Engineer: The target is a DUF4265 domain-containing protein.

Target sequence: MKQQSKPKKSKKENNHMPGDWLYFAPENVTVRHIFDVLTNANDDTITASYEVEIWENAGVLEVGLSDGATLDIEQTEIPAKDEITAAFAKEHGCECVFLVTIKPEEFDIAKNAMQKIVASLGGLFCGDTEDFTPVL

Starting binder: MSELELLLLRAVEFFARKRGLEGKPMEINIEVLEYDPDERTLRVRIEIEADGRTYREDVEYRRVRQ

Co-folded model of the target and the binder:
Amino acid sequence: MKQQSKPKKSKKENNHMPGDWLYFAPENVTVRHIFDVLTNANDDTITASYEVEIWENAGVLEVGLSDGATLDIEQTEIPAKDEITAAFAKEHGCECVFLVTIKPEEFDIAKNAMQKIVASLGGLFCGDTEDFTPVL
Amino acid sequence: MSELELLLLRAVEFFARKRGLEGKPMEINIEVLEYDPDERTLRVRIEIEADGRTYREDVEYRRVRQ
Repeated sequence: MKQQSKPKKSKKENNHMPGDWLYFAPENVTVRHIFDVLTNANDDTITASYEVEIWENAGVLEVGLSDGATLDIEQTEIPAKDEITAAFAKEHGCECVFLVTIKPEEFDIAKNAMQKIVASLGGLFCGDTEDFTPVL
Repeated sequence: MSELELLLLRAVEFFARKRGLEGKPMEINIEVLEYDPDERTLRVRIEIEADGRTYREDVEYRRVRQ
């Protein structure tokens, strides 16, 4: 997982896709529900062989194609002081939030997986940016 | 390090992070409830004592290749 340790964002990164993403989900969506969507035997959305690992109750799910996670999904909490994120979730009827980290060189595969998750479970998948863009 | 030991370390790491305990002194007790390496499943009971509190939870791990 790539970590953002610097205190200030670079102004020279205009037009770049965000590095971290969010999945806002309806009430009661868990990593087990996401796991079940991704491991459906009749699913051909992801064309490459991959592994799905889940730590249920710890709220972590990882999808891997090679020597690292292509897609890392972790259930998290909206901080009580983050009124903007809370309002956005409420506006879209969502009560669960997951931090989604994507390996940049495998973005198309991860995006397709997230689109399947949203299609099956509801919610929206968006950038972890001030205005939650882009929505994919 | 064995596969089981690696999975246990990951489970503890994720549990501690979920509870906001990272970087704190902890006493950790682990009980393996079920482990099936052929089916790639693990169920573990984790107890963490930190900050005068006890946190206890079962964590389930699964791995499936598509």

Analyst: Every structure and effect on binding here is computed, judged from a predicted interface rather than measured.

Engineer: What does V59A do? Val59, in the binder's third strand, rests against target Trp55.

Analyst: It is predicted to weaken binding greatly, and no reliable pose emerges. Alanine may be too small to cover the indole ring.

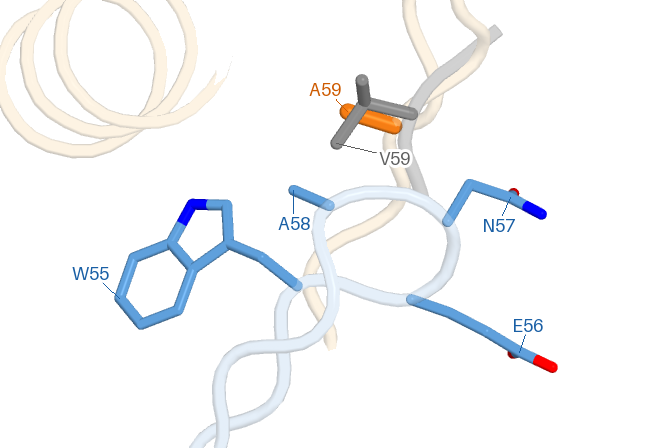
V59A overlaid on the earlier pose, with the old side chain gray, the new one orange, and target Trp55, Glu56, Asn57 and Ala58 blue. Dashes in these pictures mark polar contacts in a single prediction; a bond that most other predictions lack is treated as absent in the text.

Engineer: And V59I at that position, with I30V in the first strand, where Ile30 has no stable target contact?

Analyst: The pair is predicted to strengthen binding and becomes the working design. Ile59 grazes target Trp55, Asn57 and Ala58, Val30 stays off the interface, and binder Arg65 stops packing against target Glu51. Isoleucine's reach may help, but neither edit is isolated.

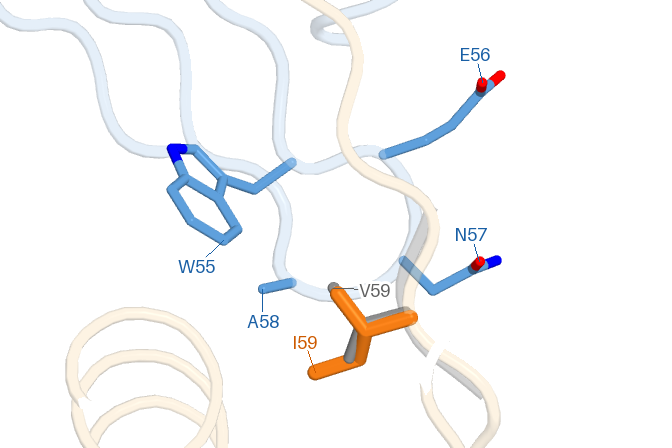
V59I beside target Trp55, Asn57 and Ala58.

Engineer: Ala11, in the binder's first helix, lies against target Trp55. What about A11Q?

Analyst: Predicted binding weakens sharply, with no dependable pose. Glutamine probably needs more room than the ring leaves.

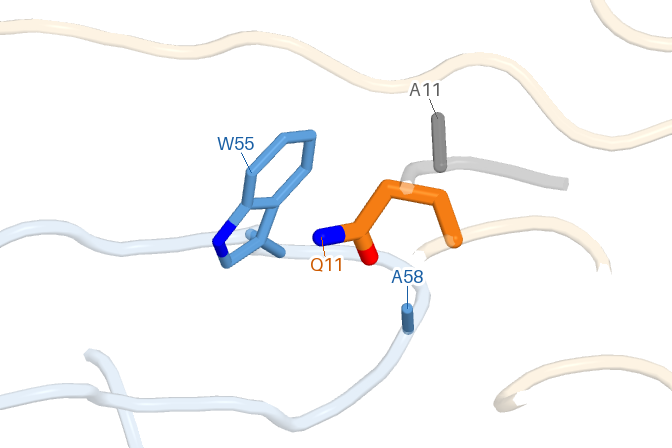
A11Q overlaid on the earlier pose, near target Trp55 and Ala58.

Engineer: How do R63G and V64I fare? In the third strand, Arg63 touches target Glu53 and salt-bridges Glu51, while Val64 meets target Phe35 and Thr39 and pairs backbones with Val52.

Analyst: This candidate is predicted to weaken binding greatly. Gly63 makes little contact, Ile64 loses target Thr39, and binder Gln66 loses its backbone bond to target Tyr50. Flexible glycine may loosen the strand, though isoleucine could contribute.

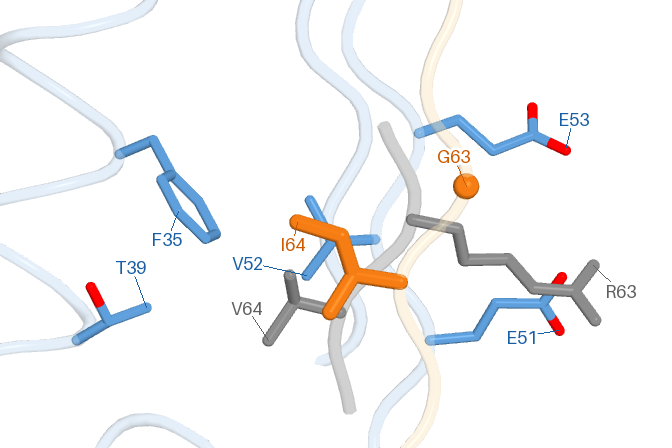
R63G and V64I with target Phe35, Thr39, Glu51 and Glu53.

Engineer: What about R19E? Arg19 is in the binder's helix, without lasting target contact.

Analyst: It is predicted to strengthen binding, so the working design takes it. Glu19 also stays off the target, but binder Ile59 settles against target Asn57 and Ala58, and binder Arg65 against target Glu51. Any benefit appears indirect.

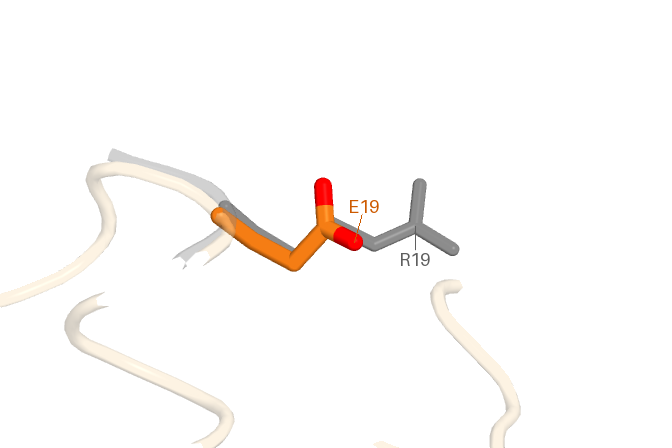
R19E, with no target residue close enough to draw.

Engineer: What happens with E57Q and Y61F? On the binder's strand, Glu57 touches target Asn57, while Tyr61 lies against target Trp55 and hydrogen-bonds to Glu53.

Analyst: Binding is predicted to weaken severely, and the pose becomes uncertain. Phenylalanine lacks the hydroxyl that can bond to a carboxylate, a plausible cause, although Gln57 may share the blame.

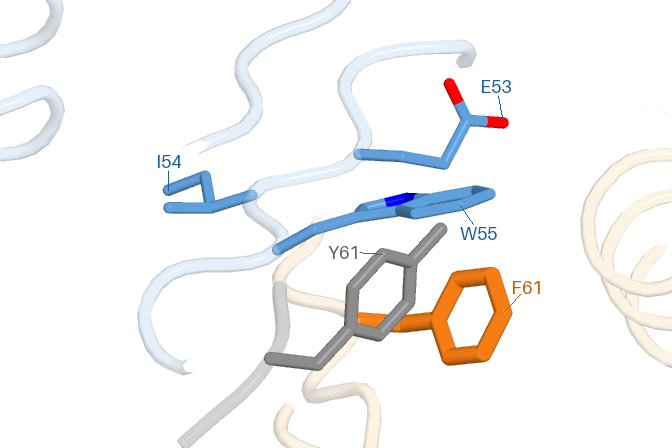
Y61F beside target Glu53, Ile54 and Trp55.

Engineer: Binder Ala11 now only brushes target Trp55. What does A11V do?

Analyst: It is predicted to weaken binding greatly. Valine still just grazes the ring, while binder Arg17 loses its salt bridge to target Glu74 and binder Lys18 its bond to target Asn57. The branched side chain may displace the helix.

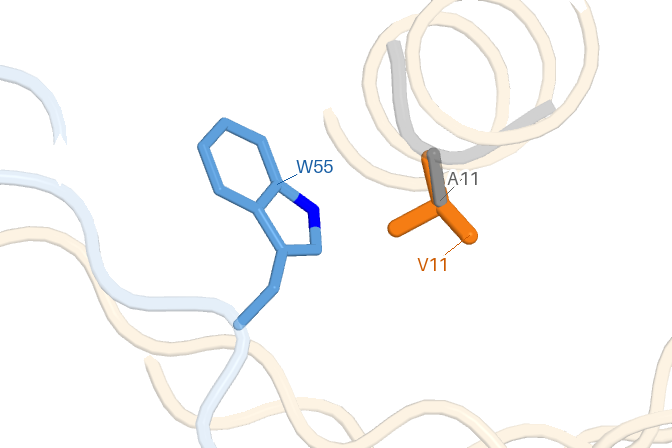
A11V near target Trp55, with the old binder overlaid on the new pose.

Engineer: And R10M? From the binder's helix, Arg10 leans on target Trp55 and salt-bridges Glu62.

Analyst: Predicted binding is essentially unchanged, and Arg10 stays. Methionine keeps the ring contact without the salt bridge, suggesting that packing matters more than charge here.

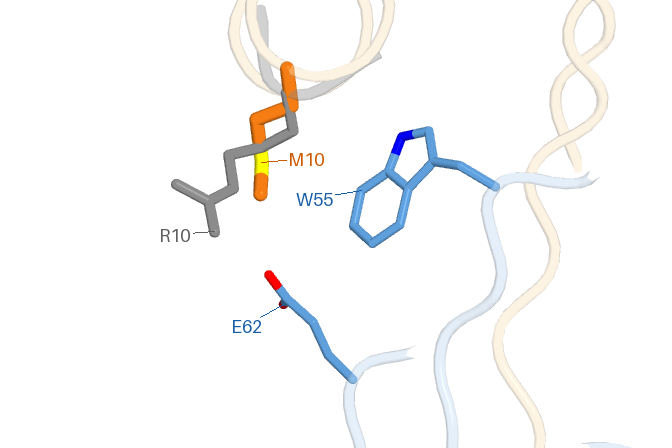
R10M with target Trp55 and Glu62.

Engineer: What about E60Q with Q66Y? Binder Glu60 pairs backbones with target Glu56 despite their like charges. Binder Gln66, ending the strand, bonds to target Ser49 and Tyr50.

Analyst: Together they are predicted to weaken binding. Both backbone pairings persist and the repulsion goes, but Tyr66 trades its Ser49 bond and Tyr50 packing for target Thr39, and binder Arg65 loses its salt bridge to target Glu51. Those losses may outweigh any relief.

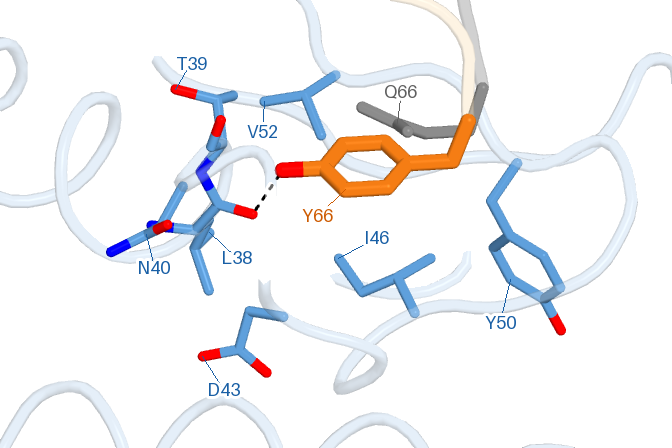
Q66Y among target Thr39, Asn40, Ile46 and Tyr50.

Engineer: How about A11F, where the binder's alanine lightly touches target Trp55?

Analyst: The prediction is much weaker binding. Phe11 does press against the ring, but binder Arg17 and Lys18 lose links to target Glu74, Asn57 and Ala58. As with glutamine and valine, added bulk probably keeps the helix from seating.

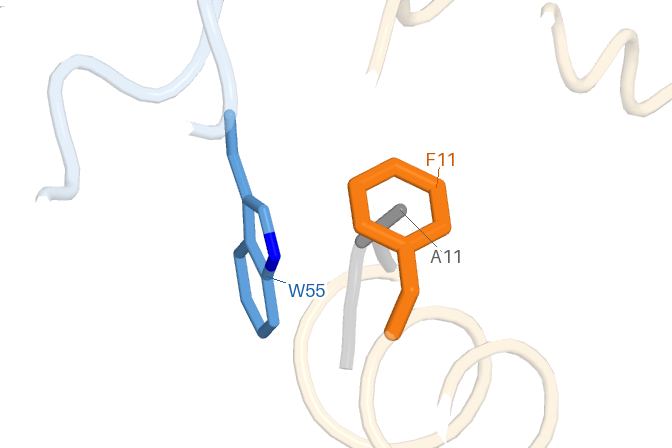
A11F beside target Trp55.

Engineer: Binder Arg63 lies against target Glu51 and Glu53. What does R63Y give?

Analyst: It is predicted to weaken binding greatly, leaving no trustworthy pose. A flexible, positive side chain likely suits this acidic patch better than a neutral ring.

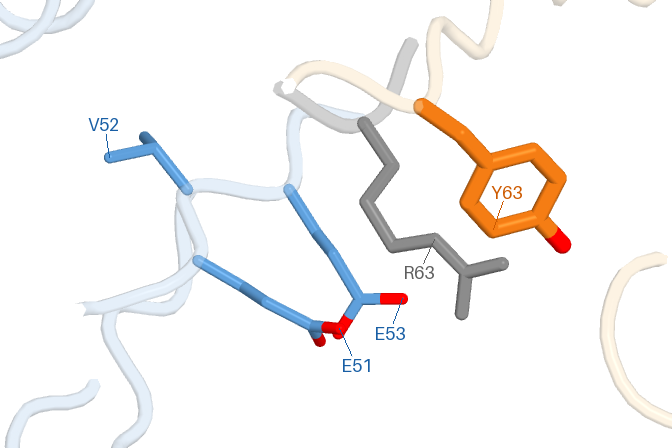
R63Y overlaid on the earlier pose, near target Glu51 and Glu53.

Engineer: And D58N? Asp58, on the binder's strand, only skims target Asn57.

Analyst: Predicted binding holds about level, so the working design keeps Asp58. Asparagine makes the same faint contact, suggesting this charge matters little.

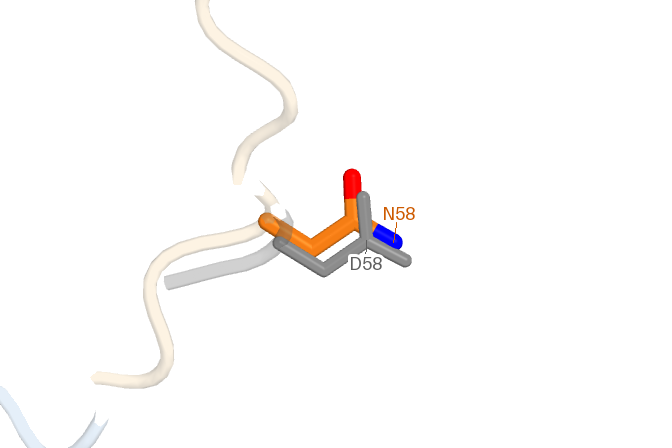
D58N, with no target residue near enough to show.

Engineer: What do F14H and Q66N do? The binder's helical Phe14 rests on target Trp55 and Val60, and its Gln66 bonds to target Ser49 and Tyr50.

Analyst: They are predicted to strengthen binding, and both join the working design. His14 retains the packing and adds a hydrogen bond to Trp55, while Asn66 keeps Tyr50 but releases Ser49. Binder Leu7 and Ala11 now pack against Trp55 as Ile59 leaves it, and binder Arg10 gains a salt bridge to target Glu53. A smaller, polar ring may seat the helix better, but the credit cannot be divided.

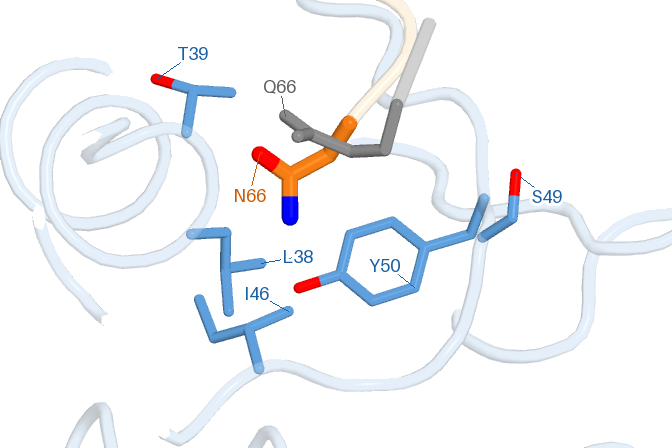
Q66N with target Thr39, Ile46, Ser49 and Tyr50.

Engineer: What about R10Y with N66E? Binder Arg10 touches target Trp55 and bridges Glu53 and Glu62, while binder Asn66 pairs with target Tyr50.

Analyst: This candidate is predicted to weaken binding drastically and has no reliable pose. Removing a positive charge and adding a negative one probably suits this acidic surface poorly, though either edit could dominate.

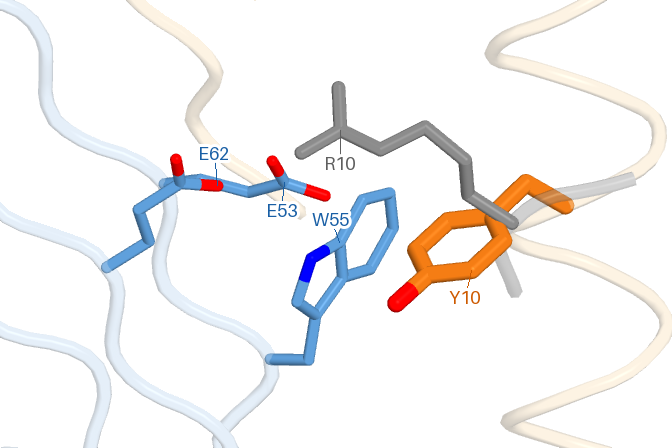
R10Y near target Glu53, Trp55 and Glu62.

Engineer: And R63E, where the binder's arginine meets target Glu51 and Glu53?

Analyst: Far weaker binding is predicted. The binder shifts, Glu63 meets target Tyr50 instead, and the helix loses some packing. Repulsion from the glutamates is a likely cause, and the glycine and tyrosine candidates also gave up this positive charge.

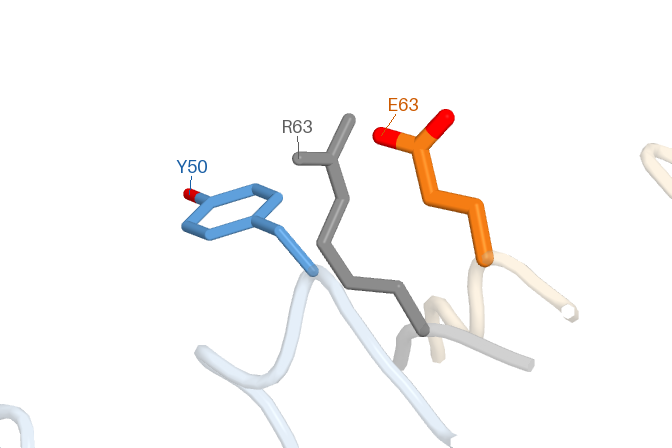
R63E by target Tyr50, with the old binder overlaid on the new pose.

Engineer: How do Y61W and R62Q fare? Binder Tyr61 contacts target Glu53 and Trp55. Binder Arg62 pairs backbones with target Ile54, near the target's like-charged Arg32.

Analyst: Predicted binding barely changes, so neither is kept. Trp61 preserves the Glu53 hydrogen bond and Trp55 packing, while Gln62 keeps the backbone bond and touches target Phe35. Tryptophan's ring NH may stand in for the hydroxyl, which phenylalanine cannot offer.

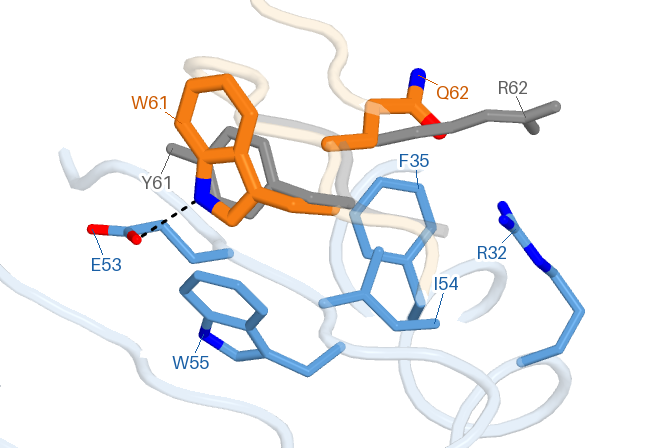
Y61W and R62Q with target Arg32, Phe35, Glu53 and Trp55.

Engineer: What about K18Q with N66V? The binder's helical Lys18 bonds to the backbone of target Asn57 and touches Ala58, and its Asn66 pairs with target Tyr50.

Analyst: They are predicted to weaken binding greatly, with no convincing pose. Losing lysine may free the helix, or valine may fit the strand's end poorly. These effects cannot be separated.

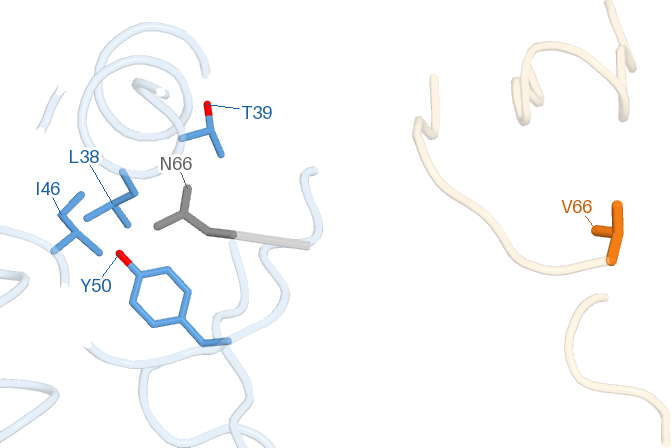
N66V overlaid on the earlier pose, near target Leu38, Thr39, Ile46 and Tyr50.

Engineer: Which design comes out best overall?

Analyst: The one carrying F14H, R19E, I30V, V59I and Q66N, predicted to bind far more strongly than the start: MSELELLLLRAVEHFARKEGLEGKPMEINVEVLEYDPDERTLRVRIEIEADGRTYREDIEYRRVRN

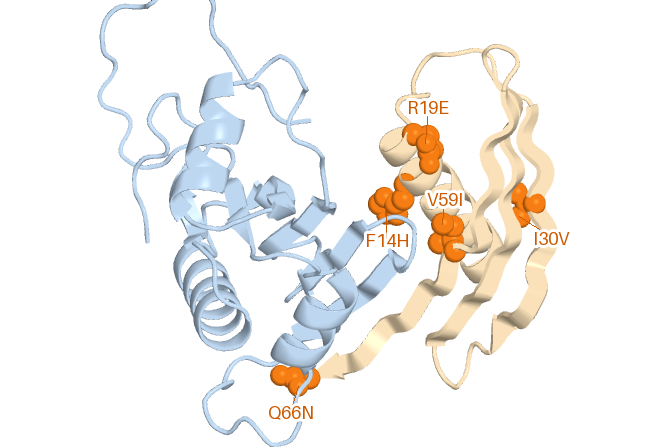
The final complex, with the target pale blue, the binder pale orange and the changed side chains as orange spheres.

Engineer: What does this target want from a binder?

Analyst: The predictions favor a strand whose positions 60, 62, 64 and 66 pair backbones with target Glu56, Ile54, Val52 and Tyr50. Along it, they favor a branched hydrophobic residue at 59, an aromatic hydrogen-bond donor at 61, arginine at 63 facing the target's glutamates, and valine at 64 against target Phe35 and Thr39.

They also favor a helix covering target Trp55, with a long, flexible side chain at 10, alanine at 11 and a ring such as histidine at 14. Binder Arg17 and Lys18 appear to secure it at target Glu74 and Asn57. They disfavor bulk at binder position 11, shrinking 59 and losing the positive charge at 63. Tyrosine, glutamate and valine at 66 also look unfavorable, although each appears only alongside another edit.